# Designing a minibinder against a Nonomuraea dioxygenase family protein

The target is a 2,4'-dihydroxyacetophenone dioxygenase family protein from Nonomuraea, or possibly one domain of it.

Target sequence: MHSSAQEELYLTASKVPWVPQGDGIYFKPLRINRRAGSWINLLKVQRAGRVNRHRHLGPVEAYVLEGSWRYLERDWVAKAGDFVFEADNDIHTLEVVGDAEMITLFSIHGPFEYLDDRDNIIGTETADSKLDRYVRHCEQFGIELAPIIF

Starting binder sequence: SKEAIRAHMRELRAEIRELTGKIGVVAAEVAGDGNPSPALKARLSSLEVDRRVARLQLKVARAKL

A model of the two together, with the target as the first chain:
Amino acid sequence: MHSSAQEELYLTASKVPWVPQGDGIYFKPLRINRRAGSWINLLKVQRAGRVNRHRHLGPVEAYVLEGSWRYLERDWVAKAGDFVFEADNDIHTLEVVGDAEMITLFSIHGPFEYLDDRDNIIGTETADSKLDRYVRHCEQFGIELAPIIF
Amino acid sequence: SKEAIRAHMRELRAEIRELTGKIGVVAAEVAGDGNPSPALKARLSSLEVDRRVARLQLKVARAKL
Repeated sequence: MHSSAQEELYLTASKVPWVPQGDGIYFKPLRINRRAGSWINLLKVQRAGRVNRHRHLGPVEAYVLEGSWRYLERDWVAKAGDFVFEADNDIHTLEVVGDAEMITLFSIHGPFEYLDDRDNIIGTETADSKLDRYVRHCEQFGIELAPIIF
Repeated sequence: SKEAIRAHMRELRAEIRELTGKIGVVAAEVAGDGNPSPALKARLSSLEVDRRVARLQLKVARAKL
């Protein structure tokens, strides 16, 4: 691993690519902490898009930058300027609301698991899987890695 | 400087060789196990990500020479 034990990071986020995750979902990694198994990214979800039902094994913080979204399991709508906190083991399905894509900063403290309708685990995302997606994308497009890997 | 870049490239090549050896050992352990643990599979994946990072960094460093 080539990341140093850096205690700080300054990042020009516009220079970090949007990495496709599939189904109109893109992430822009800002910090990937492999030791802690946590990461911070901007998430962009297309108009009328969805992040399918999943369980976070650790807590999540979110700050909405653009657009609006809801969890199907909750009765509130998160919109630009809103902050959301979720304790560990929360299960939710994110759906974009309104006529625009959403962009939200997420700080994720542990893996999350996609679930089928019987709660069987059908996929898992971790700090390492997000890193792998980012590196593969950069490799494909000849992009130098940002100093975001901890 | 080009000397610093060459030194960094030497470090990356050494790291890639070391990771390739570790990946070979762990991959053989996974392949030989009828029911490899999630931890063993995660270790293999982590090593493979490490090697992918190092390979990309080497490619970028080489392009700066």

The site centers on a target helix bearing D128, L131, D132, V135, R136, C138 and E139, flanked by R34, E144, L145 and the N-terminal M1 and H2. The 65-residue binder meets it mainly with helix 2. All structures and binding effects here come from computation, not experiment.

Each trial is compared with the parent sequence, the best design up to that point. Mutations are always in the binder.

## 1. K64N

What does K64N, at the end of helix 2, do to binding?

It is predicted to be severely damaging. K64 forms a salt bridge with the target's E144, and with asparagine the binder has no reliable placement. A shorter, neutral side chain probably cannot replace that charge pairing.

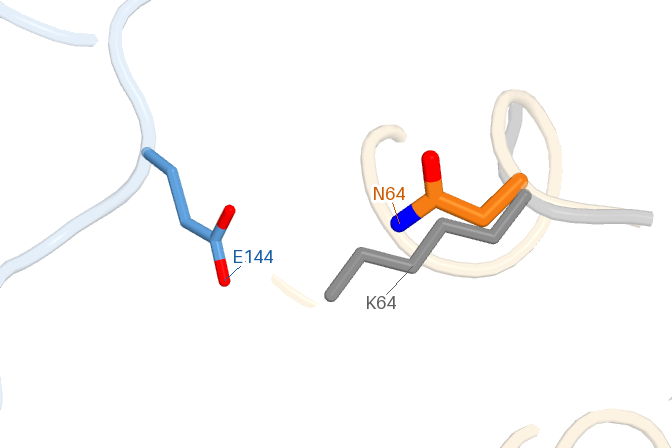
K64N beside E144, with the old side chain in gray, the new one in orange and target residues in blue. These views use one predicted model apiece and draw its polar contacts as dashes; the discussion ignores those that don't recur across predictions.

## 2. V53S and Q57M

How do V53S and Q57M, a turn apart on helix 2, fare together?

The variant is expected to be a much weaker binder. In the parent sequence, V53 rests against the target's V135 and Q57 against H2; the variant's position is uncertain. A polar serine may suit the hydrophobic V135 poorly, but the two effects cannot be separated.

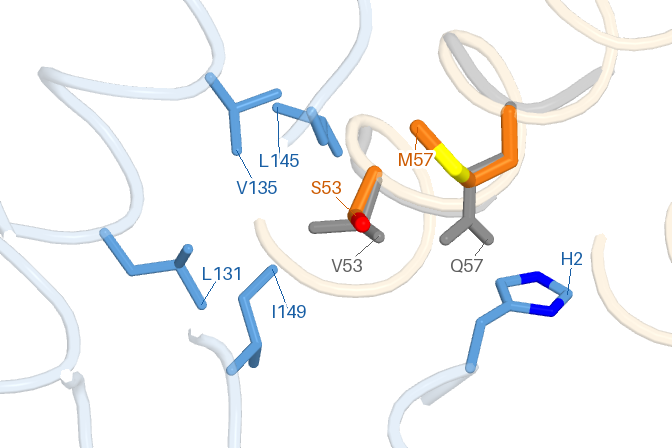
V53S and Q57M, overlaid on the parent's pose, near target H2, L131, V135, L145 and I149.

## 3. K64A

What follows from K64A?

The predicted effect is strongly negative, and no dependable binding mode emerges. Alanine favors helices but cannot pair with the target's E144. Since asparagine fares similarly, the lost salt bridge is the likely common cause.

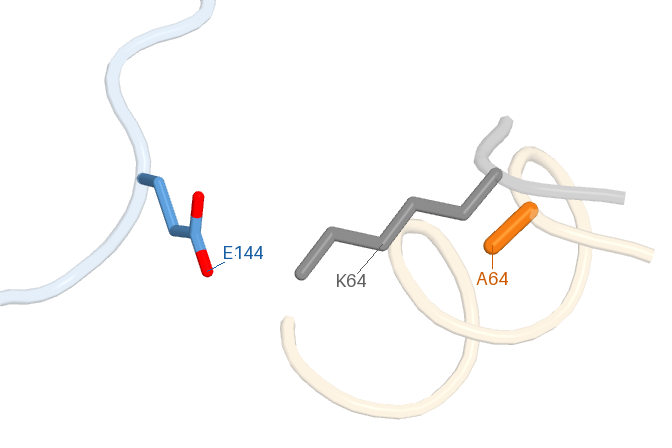
K64A beside target E144.

## 4. E15L

How does the design respond to E15L, on helix 1?

The mutation is predicted to be tolerated, with about the same result as the parent sequence, which stays in place. E15 hydrogen-bonds to the backbone of the target's M1, whereas leucine makes no consistent contact. That bond apparently contributes little.

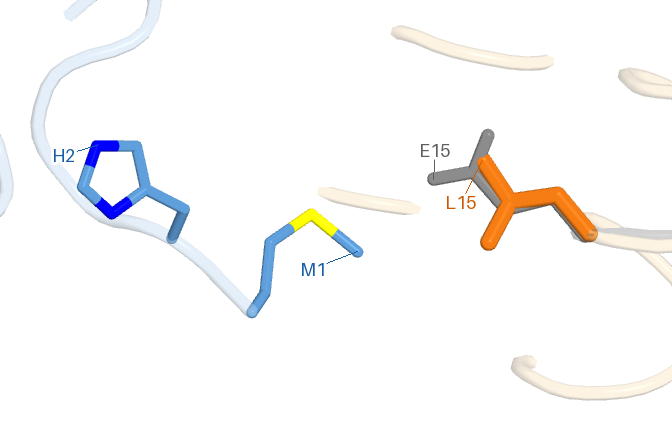
E15L near target M1 and H2.

## 5. D50I

What is the effect of D50I, midway along helix 2?

It is predicted to weaken binding sharply. D50 forms a salt bridge with the target's R34, and the isoleucine variant cannot be placed with confidence. A purely hydrocarbon side chain presumably leaves the arginine without a polar partner.

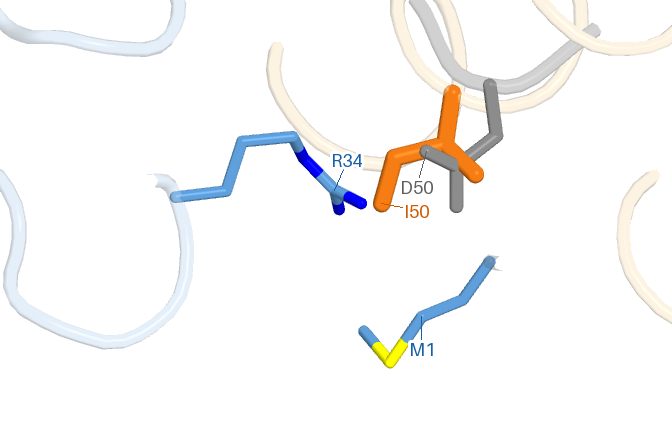
D50I near target M1 and R34.

## 6. E15F

How does E15F compare with the parent sequence?

The predicted effect is negative. Phenylalanine trades the hydrogen bond to the target's M1 for contact with H2. Leucine loses the same bond harmlessly, so the bulky ring may be responsible, though the contacts do not show why.

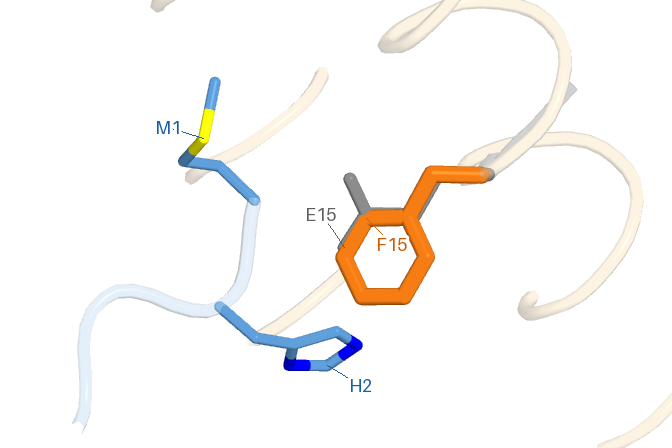
E15F near target M1 and H2.

## 7. S46W

What happens with S46W, early in helix 2?

This variant is expected to bind far more weakly, and it finds no convincing position. S46 hydrogen-bonds to the target's R34 and D128, and its backbone also bonds to R34. Tryptophan probably crowds this close polar junction while removing the hydroxyl that serves it.

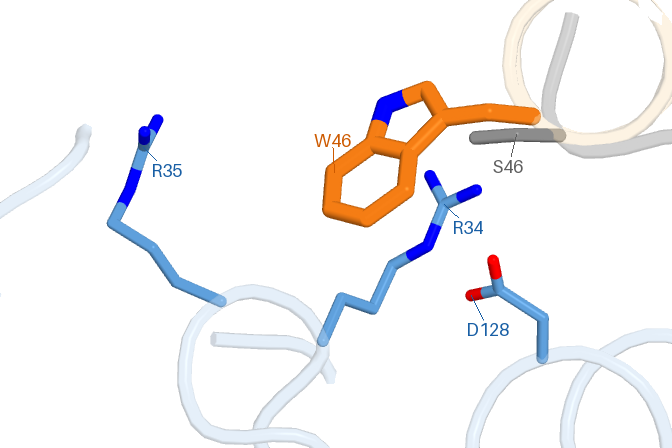
S46W near target R34, R35 and D128.

## 8. D50K

What does the charge reversal D50K do?

It is predicted to be highly damaging, leaving the binding mode unresolved. Lysine puts a positive charge where aspartate pairs with the target's R34. Repulsion is plausible, but neutral isoleucine also fares badly, so lacking an oxygen to accept a hydrogen bond may be enough.

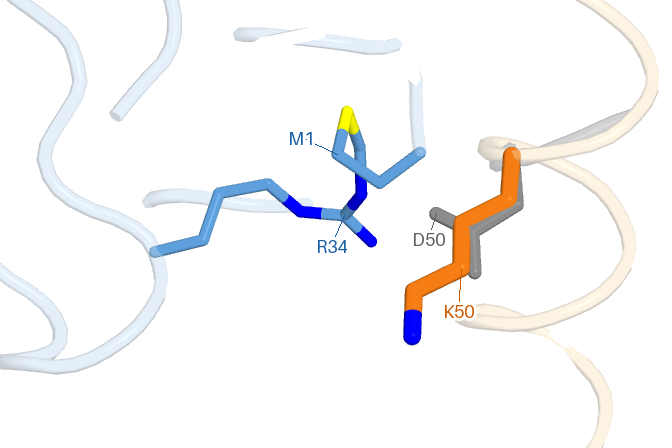
D50K, overlaid on the parent's pose, near target M1 and R34.

## 9. L56Y

How does L56Y, on helix 2, change the picture?

It is predicted to strengthen binding. Leucine lies against the target's C138, E139 and L145. Tyrosine keeps those contacts, reaches I143 and hydrogen-bonds to the backbones of C138 and I143, while the binder's V53 gains contact with L131.

A ring with a polar tip seems well suited to the end of the target helix, where nonpolar surface adjoins accessible backbone. This variant becomes the parent sequence.

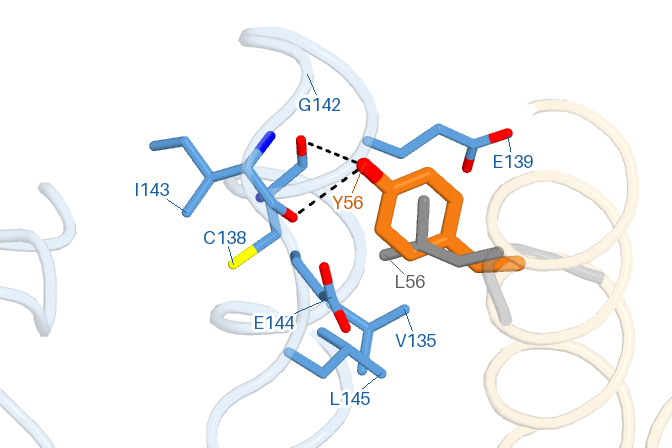
L56Y among target C138, E139, I143 and L145.

## 10. Y56H and Q57Y

What comes of pairing Y56H with Q57Y?

The pair is predicted to weaken binding. Histidine touches the target's E144 and L145 and hydrogen-bonds to the L145 backbone, but gives up tyrosine's contacts with C138, E139 and I143. Q57 only grazes L145, and Y57 only brushes H2 and I149.

Elsewhere, the binder's E15 gains contact with H2, and K64 loses its salt bridge to E144. The smaller ring and the lost bridge could both matter, though neither mutation is tested alone.

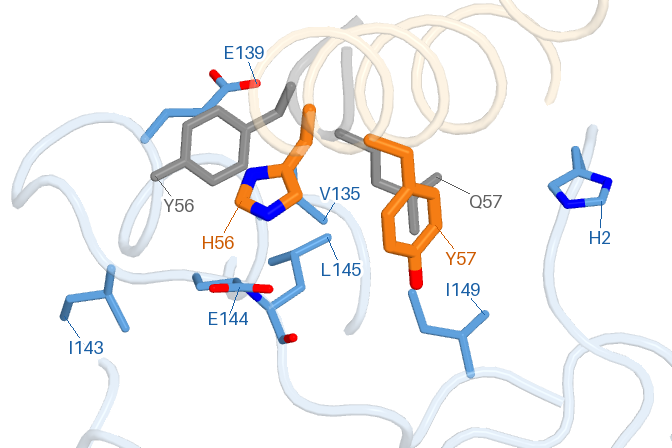
Y56H and Q57Y near target H2, E139, I143, E144, L145 and I149.

## 11. R52Y and V53I

How do the neighboring mutations R52Y and V53I perform?

Their predicted effect is very negative, with no trustworthy placement. In the parent sequence, R52 forms a salt bridge with the target's D132 and lies along V135 and R136, despite sharing the latter's charge. V53 contacts L131 and I149. Lost charge pairing, crowding by isoleucine, or both could be responsible.

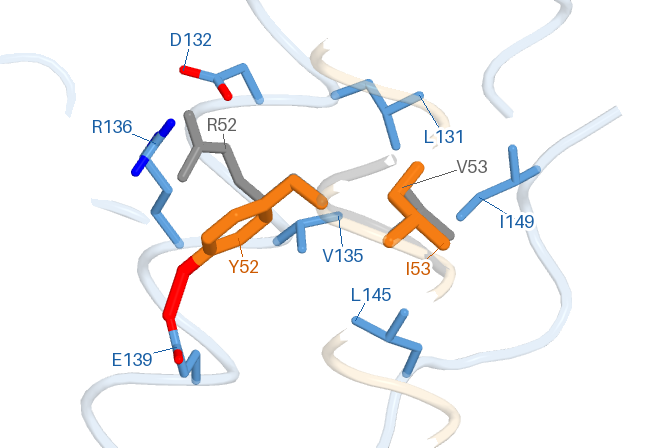
R52Y and V53I near target L131, D132, V135, R136 and I149.

## 12. V49L

What does V49L, on helix 2, do?

It is predicted to be advantageous. Valine touches the target's L131 and D132, and leucine extends this to R34 and D128. The binder's R52 switches its salt bridge from D132 to E139, and S46 loses its hydrogen bond to D128.

Leucine's longer reach probably fills this space better, and it also favors helices more than valine does. The variant, which retains Y56, is the new parent sequence.

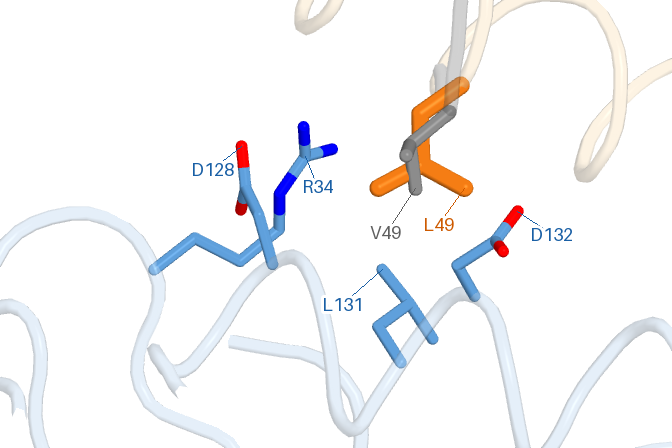
V49L among target R34, D128, L131 and D132.

## 13. D50S and Y56W

What results from combining D50S with Y56W?

The variant is expected to be a stronger binder. Serine replaces the salt bridge to the target's R34 with a hydrogen bond and also touches M1. Tryptophan keeps tyrosine's contacts with C138, E139, I143 and L145 and adds G142, retaining the hydrogen bond to the I143 backbone but not to C138. The binder's R52 loses contact with V135.

Serine may preserve the polar partnership that isoleucine and lysine cannot offer, while the larger ring may cover more of the loop. Neither can be credited alone, and both join the parent sequence.

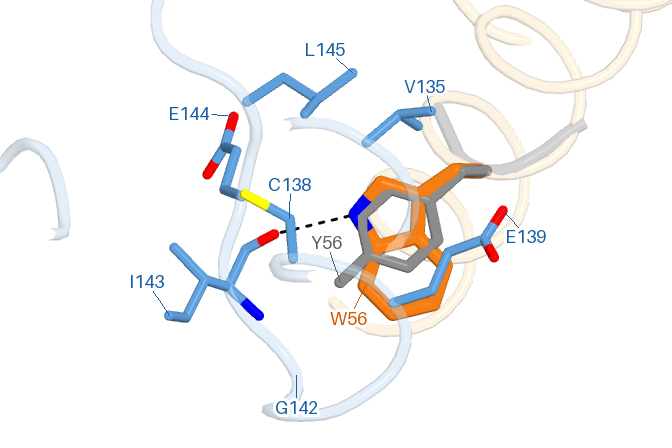
Y56W among target C138, E139, G142, I143 and L145.

## 14. R52P

What is the consequence of R52P?

A large loss of binding is predicted, and the binder's position becomes uncertain. R52 lies against the target's R136 and forms a salt bridge with E139. Proline removes that charge and probably distorts helix 2, so the result cannot be assigned to the bridge alone.

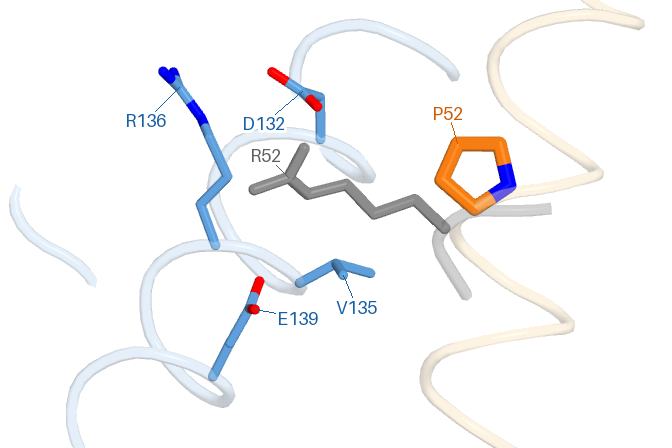
R52P near target D132, V135, R136 and E139.

## 15. L49Y and W56Y

How does the binder fare with L49Y and W56Y?

Together they are predicted to be very damaging, and no clear binding mode remains. L49 nestles against the target's D128, L131 and D132, while W56 covers the end of the helix and the following loop. Tyrosine serves well at 56 in earlier parents, so crowding at 49 is the likelier cause, though it is not isolated.

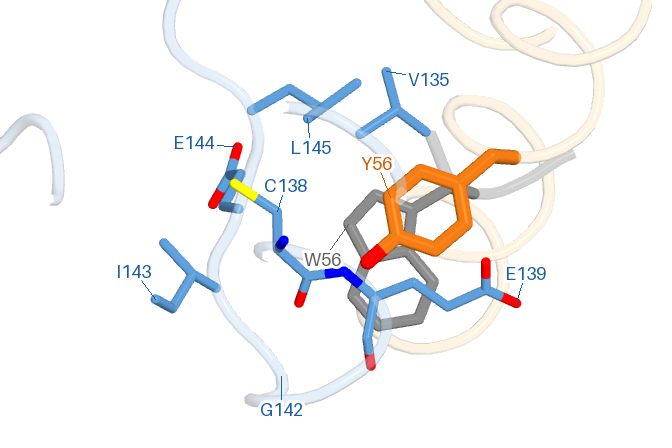
W56Y near target C138, E139, G142, I143 and L145.

## 16. L49F and V60A

What do L49F and V60A do together?

They are predicted to weaken binding greatly, leaving no reliable placement. Phenylalanine may be too bulky for leucine's place beside the target's D128, L131 and D132, as suspected for tyrosine. Alanine may also shrink the contact V60 makes with E144, so the cause remains open.

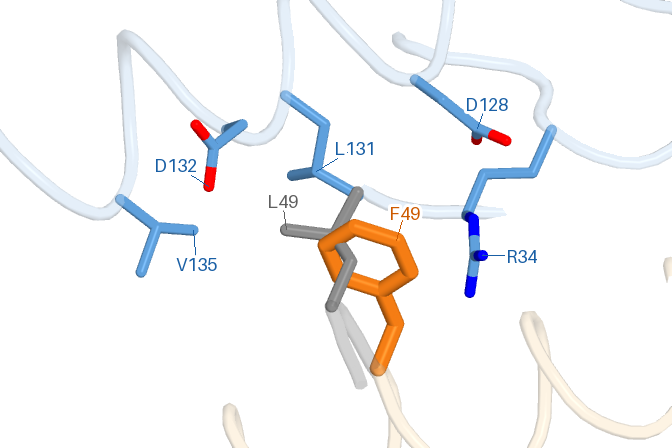
L49F near target R34, D128, L131, D132 and V135.

## The final design

The best design comes from trial 13 and carries V49L, D50S and L56W. It is expected to be a much stronger binder than the starting design, and its interface is modelled with confidence, including a restored hydrogen bond from S46 to the target's D128.

Final binder sequence: SKEAIRAHMRELRAEIRELTGKIGVVAAEVAGDGNPSPALKARLSSLELSRRVARWQLKVARAKL

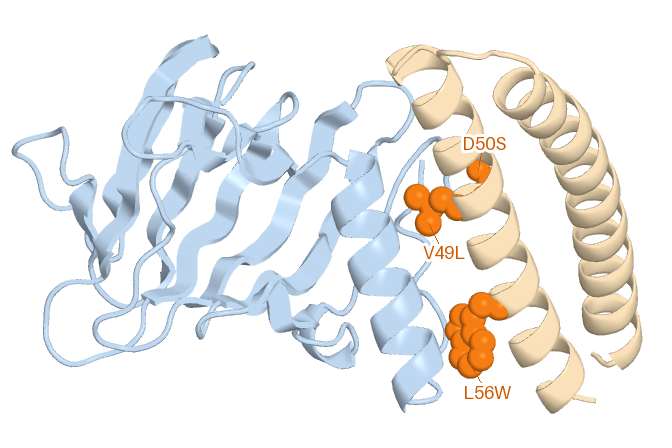
The final complex, with the target in pale blue, the binder in pale orange and the side chains that differ from the start as orange spheres.

## What this target wants from a binder

The predictions favor an unbroken helix 2 with polar anchors on either side of a hydrophobic center. At one end, small oxygen-bearing side chains at binder positions 46 and 50 engage the target's R34. At the other, K64 pairs with E144, which V60 also touches.

Between them, the favored arrangement is leucine at 49 against D128, L131 and D132, valine at 53 against L131 and V135, and arginine at 52 within reach of D132 or E139. Position 56 suits a large aromatic that can hydrogen-bond to the I143 backbone, such as tryptophan or tyrosine.

The predictions argue against tryptophan at 46, isoleucine or lysine at 50, proline at 52, phenylalanine at 15 and short neutral residues at 64. Aromatics at 49, histidine at 56, and changes at 53, 57 or 60 also look risky, though that evidence comes only from paired mutations.